# Designing an antibody Fv against a DUF4160 domain-containing protein

The target is a DUF4160 domain-containing protein from Alphaproteobacteria.

Target sequence: MATVFHSQRRYRVVVYSNDHPPSHVHVLGKGCEARYRLNCPDGPVSLWDYEGDWAFRHIVELGEEIAARLEACCAAWSRIHG

Starting Fv, with each chain numbered sequentially: VH: EVQLVQSGPELKKPGASVKVSCKASGYPLPIYLINWVRQAPGQGLEWMGWIFHNGNKRTYADDFKGRFVFSLDTSVSTAYLQISSLKAEDTAVYYCERPGSRDNWGQGTLVTVSS VL: DIQVTQSPSSLSASVGDRVTITCITSTDISDRINWYQQKPGKVPKLLISGSSTLQPGVPSRFSGSGSGTDFTLTISSLQPEDVATYYCLQEGSTYMTFGQGTKVEIK

All structures here are predicted, and every effect on binding is computed from them rather than measured.

## The acidic helix face and the hydrophobic patch beside it

The first candidate changes heavy-chain Arg98 to Phe and Ser101 to Asp. With these substitutions, the Fv is predicted to bind worse than the starting design. Arg98 forms a salt bridge with target Glu64, whereas Phe rests against target Val60. Ser101 hydrogen-bonds to the same glutamate, but Asp loses those bonds and puts a negative charge near target Glu61 and Glu64. Together, the changes probably turn attraction to this acidic helix into repulsion.

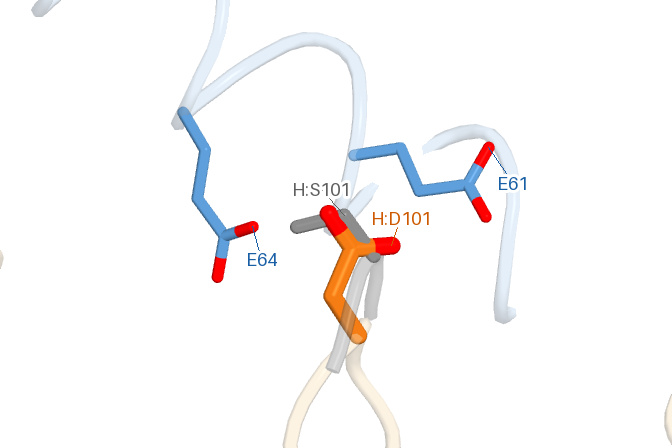
Heavy-chain Ser101 to Asp near target Glu61 and Glu64, with the old side chain gray, the new one orange and target residues blue. The close-ups each come from a single predicted structure, whose polar contacts are dashed; only those that persist from model to model count as bonds in the text.

Next, heavy-chain Leu29 to Pro with Ser101 to Gln is inconsequential for predicted binding. Neither residue at position 29 makes a lasting contact. The uncharged Gln101 lies against target Glu61 and keeps the backbone hydrogen bond to target Glu64, suggesting that the serine hydroxyl is dispensable. The starting design stays in place.

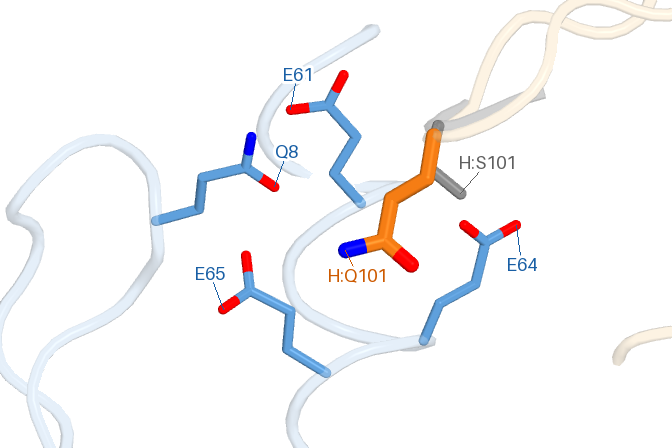
Heavy-chain Ser101 to Gln, with target Gln8, Glu61, Glu64 and Glu65.

With heavy-chain Phe52 to Leu and light-chain Ser93 to Arg, modelled engagement of the target remains about the same. Phe52 sits against target Leu47, Tyr50, Phe56 and Ile59, while the smaller Leu only grazes the first two. Arg93 turns a faint contact into a salt bridge with target Asp53. A gain may be offsetting a loss, and neither substitution is kept.

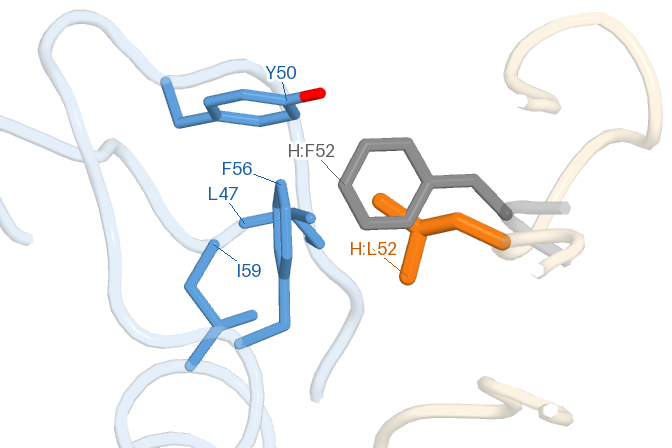
Heavy-chain Phe52 to Leu, with target Leu47, Tyr50, Phe56 and Ile59.

If heavy-chain Tyr32 to Pro and Lys57 to Tyr are combined with light-chain Thr94 to Tyr, the Fv is expected to bind worse. Tyr57 leans on target Tyr50, which Lys hardly reaches, and Tyr94 meets target Phe56 as Thr does. These contacts do not explain the decline. Heavy-chain position 32 has no stable contact either way, though proline might distort its loop.

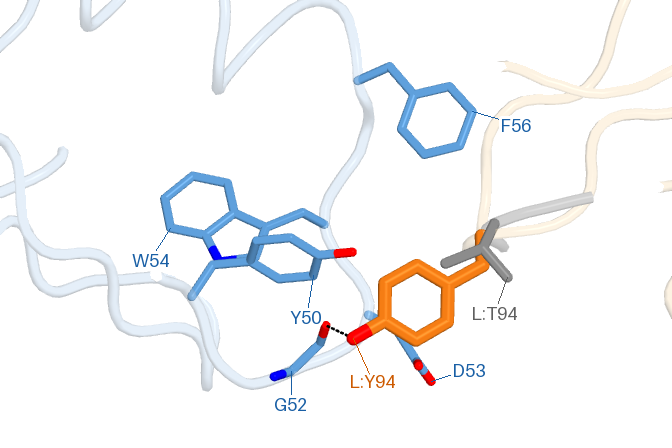
Light-chain Thr94 to Tyr, with target Tyr50, Asp53, Trp54 and Phe56.

For predicted binding, heavy-chain Asn54 to Gln, Gly55 to Leu and Ser101 to Leu are together beneficial. Positions 54 and 55 start without steady contacts; now Gln54 brushes target Ser46 and Leu47, and Leu55 covers target Leu47 and Tyr50. Leu101 lies along target Glu61, Glu64 and Glu65, retaining the backbone hydrogen bond to Glu64.

Glutamate has nonpolar methylene groups below its charged tip, so even an acidic surface can accommodate leucine. Added packing at both sites plausibly explains the gain, although no substitution is isolated. This becomes the best design so far.

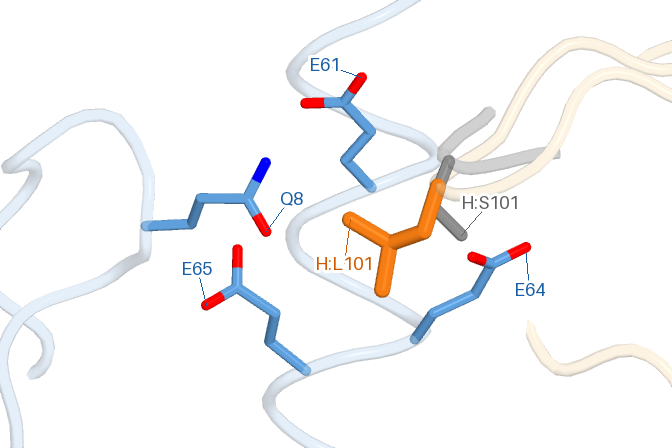
Heavy-chain Ser101 to Leu, with target Gln8, Glu61, Glu64 and Glu65.

## Around target Arg57

On that new background, heavy-chain Asp103 to Phe with light-chain Gly92 to Asn makes predicted engagement wane. Phe103 still touches target Arg57 but cannot reproduce the aspartate's salt bridge, and Asn92, like Gly, only skims target Asp53. The lost charge pair is a likely cause, along with lost heavy-chain packing on target Val45, Leu47 and Ile59.

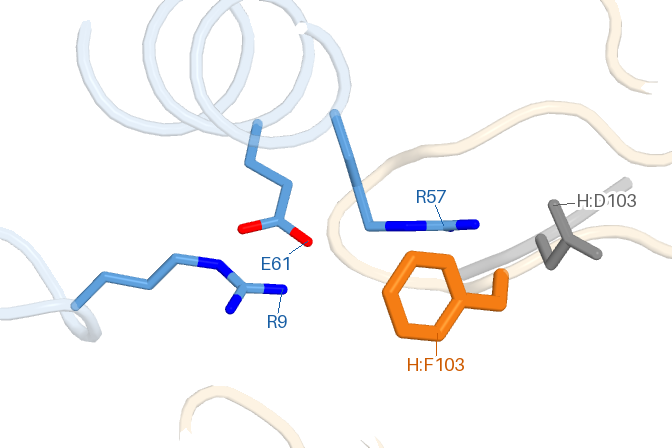
Heavy-chain Asp103 to Phe, with target Arg9, Arg57 and Glu61.

If heavy-chain Lys57 to Trp and Leu101 to Thr accompany light-chain Glu91 to Trp, the Fv is predicted to bind far worse. Beforehand, Lys57 grazes target Tyr50, Leu101 covers the target's helix glutamates, and Glu91 pairs with target Arg57. The variant cannot be placed reliably on the target, so its contacts are unknown. Replacing an acidic partner of that arginine with a bulky ring is one possible cause.

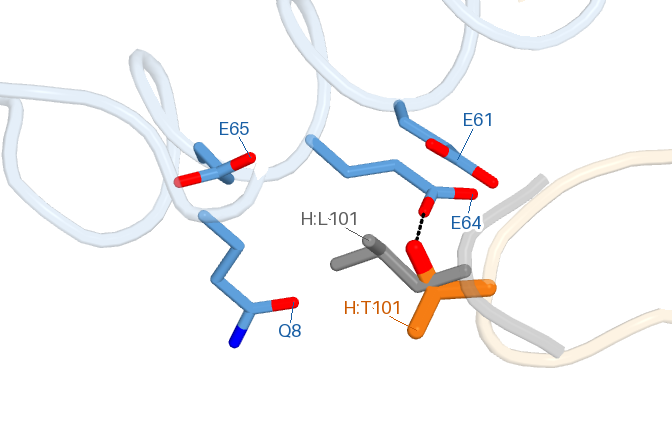
Heavy-chain Leu101 to Thr, with target Gln8, Glu61, Glu64 and Glu65.

Heavy-chain Pro99 to Asp and Asp103 to Glu, with light-chain Gly92 to Ser, make little difference to computed binding. Glu103 gives up the salt bridge to target Arg57, while Asp99 adds one where Pro offers only packing. Ser92 loses a marginal contact with target Asp53. The arginine seems simply to exchange acidic partners, and the candidate is set aside.

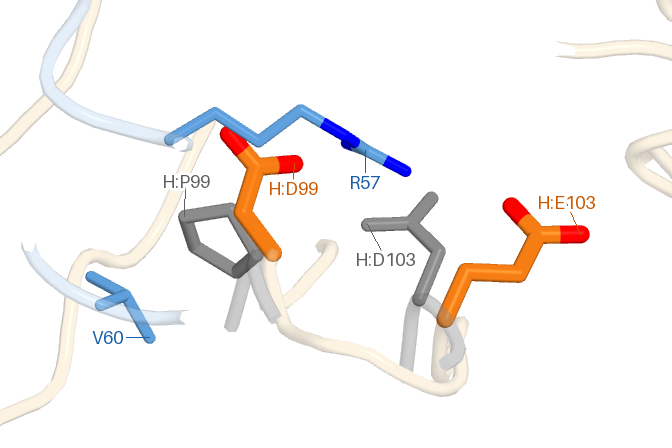
Heavy-chain Pro99 to Asp and Asp103 to Glu, with target Arg57 and Val60.

With heavy-chain Leu29 to Ser and Pro99 to Ile, predicted engagement intensifies. Ser29 reaches target Glu64, which Leu does not steadily touch, and heavy-chain Pro28 joins it there. Ile99 rests on target Arg57, as Pro does. Nearby, heavy-chain Phe52 replaces heavy-chain Leu33 against target Val60. The loops may be settling into a better fit, through either substitution or both. The pair is carried forward.

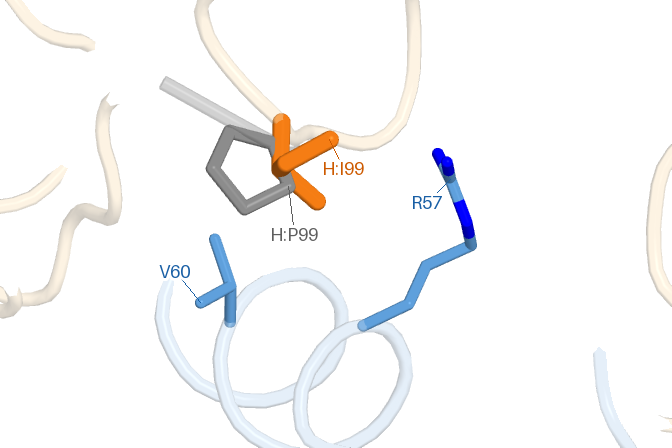
Heavy-chain Pro99 to Ile, with target Arg57 and Val60.

## The target loops at Gln8 and Asp53, and the adjoining helix

If heavy-chain Arg58 to Ile and light-chain Thr53 to Arg are made, the Fv is expected to bind about as well as the best design so far, which stays unchanged. Position 58 has no steady contact in either form. Thr53 barely reaches target Arg9, whereas Arg53 hydrogen-bonds to target Gln8 but brings its positive charge close to that arginine. The two effects may cancel.

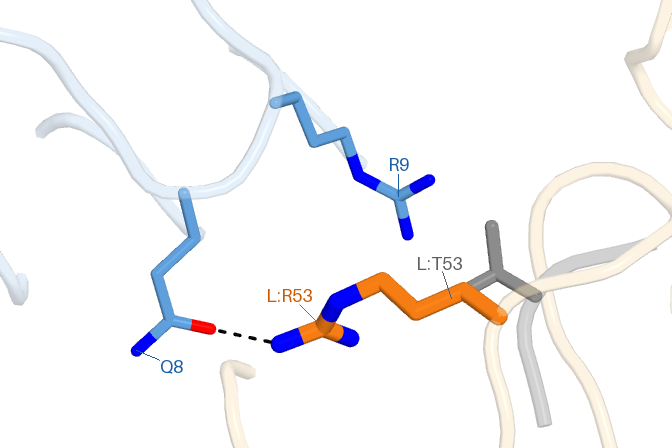
Light-chain Thr53 to Arg, with target Gln8 and Arg9.

For modelled binding, heavy-chain Ile99 to Leu and Leu101 to Tyr, with light-chain Ile33 to Leu, are very harmful. Leu99 only grazes target Arg57, against which Ile packs. Tyr101 meets target Gln8 and Glu61 but loses the packing on target Glu64 and Glu65, as well as the backbone hydrogen bond. Light-chain position 33 makes no lasting contact before or after. Side-chain shape therefore seems to matter in CDR-H3, beyond hydrophobicity alone.

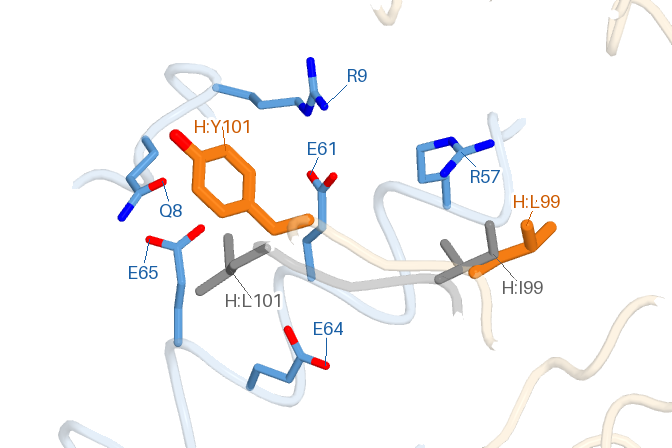
Heavy-chain Leu101 to Tyr and Ile99 to Leu, with target Gln8, Arg57, Glu61, Glu64 and Glu65.

Predicted engagement persists essentially unchanged with light-chain Gln55 to Glu and Gly92 to Tyr. Neither residue at position 55 holds the target. Tyr92 adds packing on target Asp53 that Gly lacks, but light-chain Arg32 loses its packing and salt bridge there. This looks like an even trade, and it is not adopted.

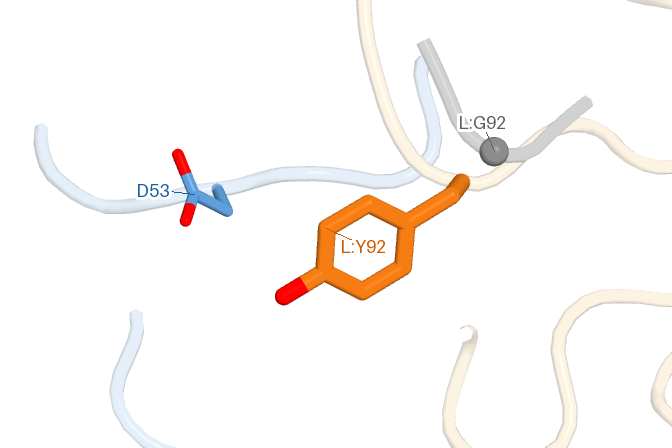
Light-chain Gly92 to Tyr, with target Asp53.

Given light-chain Ile33 to Leu, Ser51 to Ala and Thr53 to Arg, the Fv is predicted to bind about equally well. Positions 33 and 51 remain without stable contacts. Arg53 again replaces a faint contact with a hydrogen bond to target Gln8, at the apparent price of approaching target Arg9. None of the three is carried forward from this candidate.

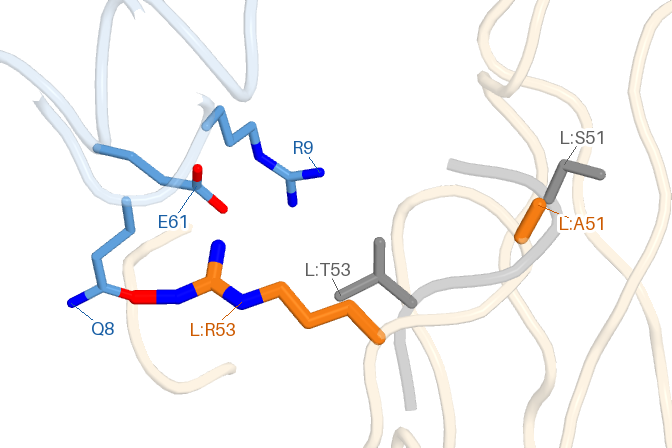
Light-chain Thr53 to Arg and Ser51 to Ala, with target Gln8, Arg9 and Glu61.

## The strand at target Leu47 and the surrounding rim

Heavy-chain Pro30 to Leu, Ile31 to Val and Phe52 to Arg are together harmful to predicted binding. Leu30 improves on proline's light touch, adding a backbone hydrogen bond with target Val45. Val31 keeps most of isoleucine's contacts, exchanging target Val45 for Ile59 and Gly63. Arg52 stays on target Phe56 and hydrogen-bonds to target Tyr50, but leaves target Val60.

Meanwhile, heavy-chain Ser29 and Leu55 lose their packing on target Glu64 and Leu47, respectively. Those losses, plus the cost of placing a charge on a hydrophobic patch, may outweigh the new bonds.

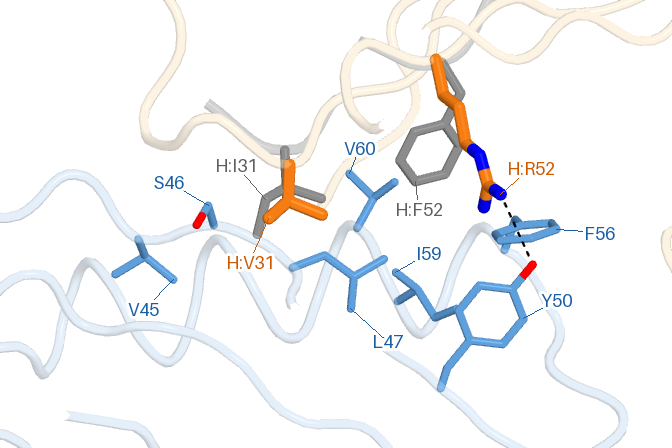
Heavy-chain Ile31 to Val and Phe52 to Arg, with target Val45, Leu47, Tyr50, Phe56, Ile59 and Val60.

With heavy-chain Arg102 to Gln and light-chain Gln55 to Glu, computed engagement holds roughly level, and the best design so far stands. Neither position contacts the target steadily, before or after, which may be why their charges can change with little effect.

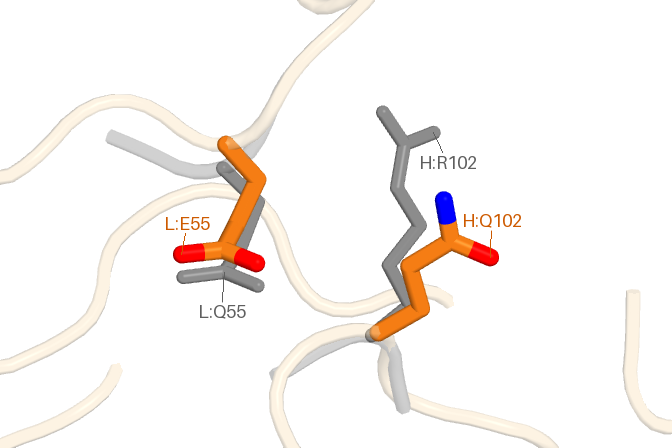
Light-chain Gln55 to Glu and heavy-chain Arg102 to Gln, with no target residue near enough to draw.

If heavy-chain His53 to Asn joins light-chain Ser51 to Ala and Gly92 to Tyr, the Fv is predicted to bind better. Only Tyr92 gains a direct contact, again taking over from light-chain Arg32 at target Asp53. Elsewhere, heavy-chain Pro30 settles on target Pro44 and Val45, and heavy-chain Leu33 on target Phe56, while heavy-chain Phe52 leaves target Val60.

Both light-chain substitutions have appeared in neutral candidates, so the gain may reflect an indirect effect of Asn53 or the combination itself. All three enter the best design so far.

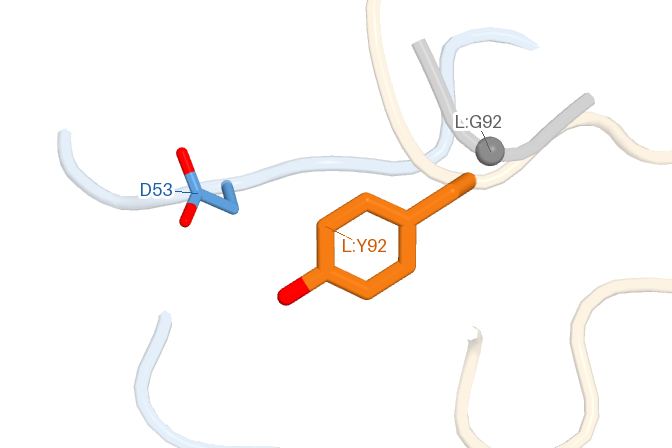
Light-chain Gly92 to Tyr beside target Asp53.

For expected binding, heavy-chain Phe52 to Val with Arg98 to Glu is severely harmful. Val52 loses all of the ring's packing on target Leu47, Phe56 and Ile59. Glu98 loses the salt bridge to target Glu64 and finds no other partner. A hydrophobic contact and a charge pair disappear together, so their costs cannot be separated.

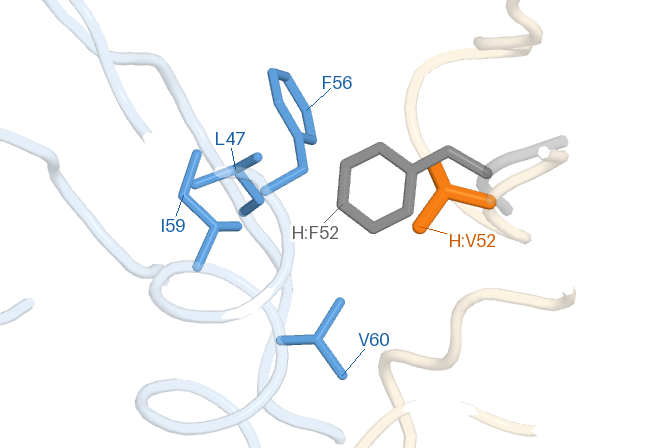
Heavy-chain Phe52 to Val, with target Leu47, Phe56, Ile59 and Val60.

With heavy-chain Phe52 to Met and light-chain Glu91 to Asp, predicted engagement is largely unchanged. Of the ring's three partners, Met52 retains only target Phe56, while the shorter Asp91 preserves the salt bridge to target Arg57. Keeping each position's chemical character appears sufficient, but the candidate is not adopted.

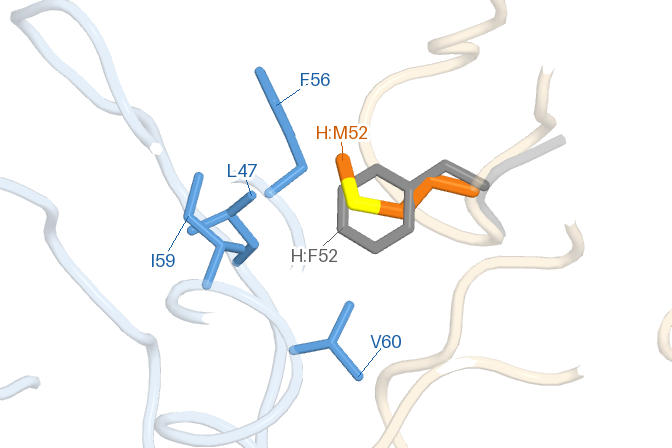
Heavy-chain Phe52 to Met, with target Leu47, Phe56, Ile59 and Val60.

## The interface as a whole

The overall best design carries heavy-chain Leu29 to Ser, His53 to Asn, Asn54 to Gln, Gly55 to Leu, Pro99 to Ile and Ser101 to Leu, plus light-chain Ser51 to Ala and Gly92 to Tyr. It is predicted to bind far better than the start, with a confidently modelled interface.

Its sequence: VH: EVQLVQSGPELKKPGASVKVSCKASGYPSPIYLINWVRQAPGQGLEWMGWIFNQLNKRTYADDFKGRFVFSLDTSVSTAYLQISSLKAEDTAVYYCERIGLRDNWGQGTLVTVSS VL: DIQVTQSPSSLSASVGDRVTITCITSTDISDRINWYQQKPGKVPKLLISGASTLQPGVPSRFSGSGSGTDFTLTISSLQPEDVATYYCLQEYSTYMTFGQGTKVEIK

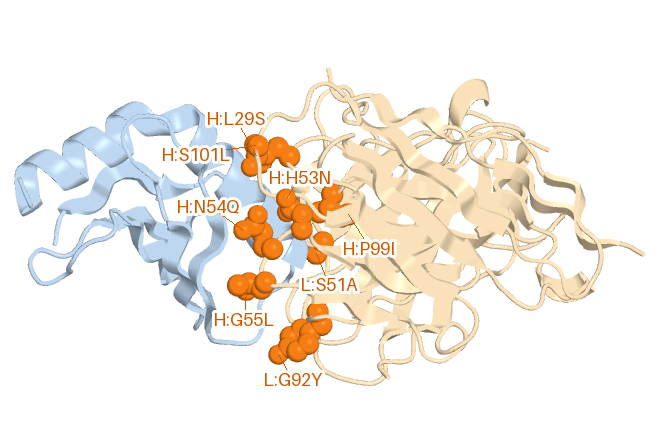
The whole final complex, with the target pale blue, the Fv pale orange and side chains that differ from the start as orange spheres.

The predictions favor a binder that combines nonpolar packing with matched charges, though all these preferences are inferred from grouped substitutions. Heavy-chain Pro30, Ile31, Leu33, Trp50, Phe52 and Leu55 cover the hydrophobic surface around target Val45, Leu47, Tyr50 and Phe56. Heavy-chain position 52 suits a sizeable nonpolar side chain: Leu and Met appear tolerated in place of Phe, whereas Val and Arg occur only in poorer candidates.

At target Arg57, the predictions favor acidic partners, such as Glu or Asp at light-chain position 91, with a hydrogen bond from light-chain Tyr36 and packing from heavy-chain Ile99. At target Glu64, they favor heavy-chain Arg98 for the salt bridge and an uncharged residue at heavy-chain position 101 that preserves the backbone hydrogen bond, with Leu also packing along the helix.

The changes to avoid, by these predictions, are removing heavy-chain Arg98, placing an acid beside the target's helix glutamates, replacing the acidic partners of target Arg57 with aromatic rings, and introducing a charge at heavy-chain position 52.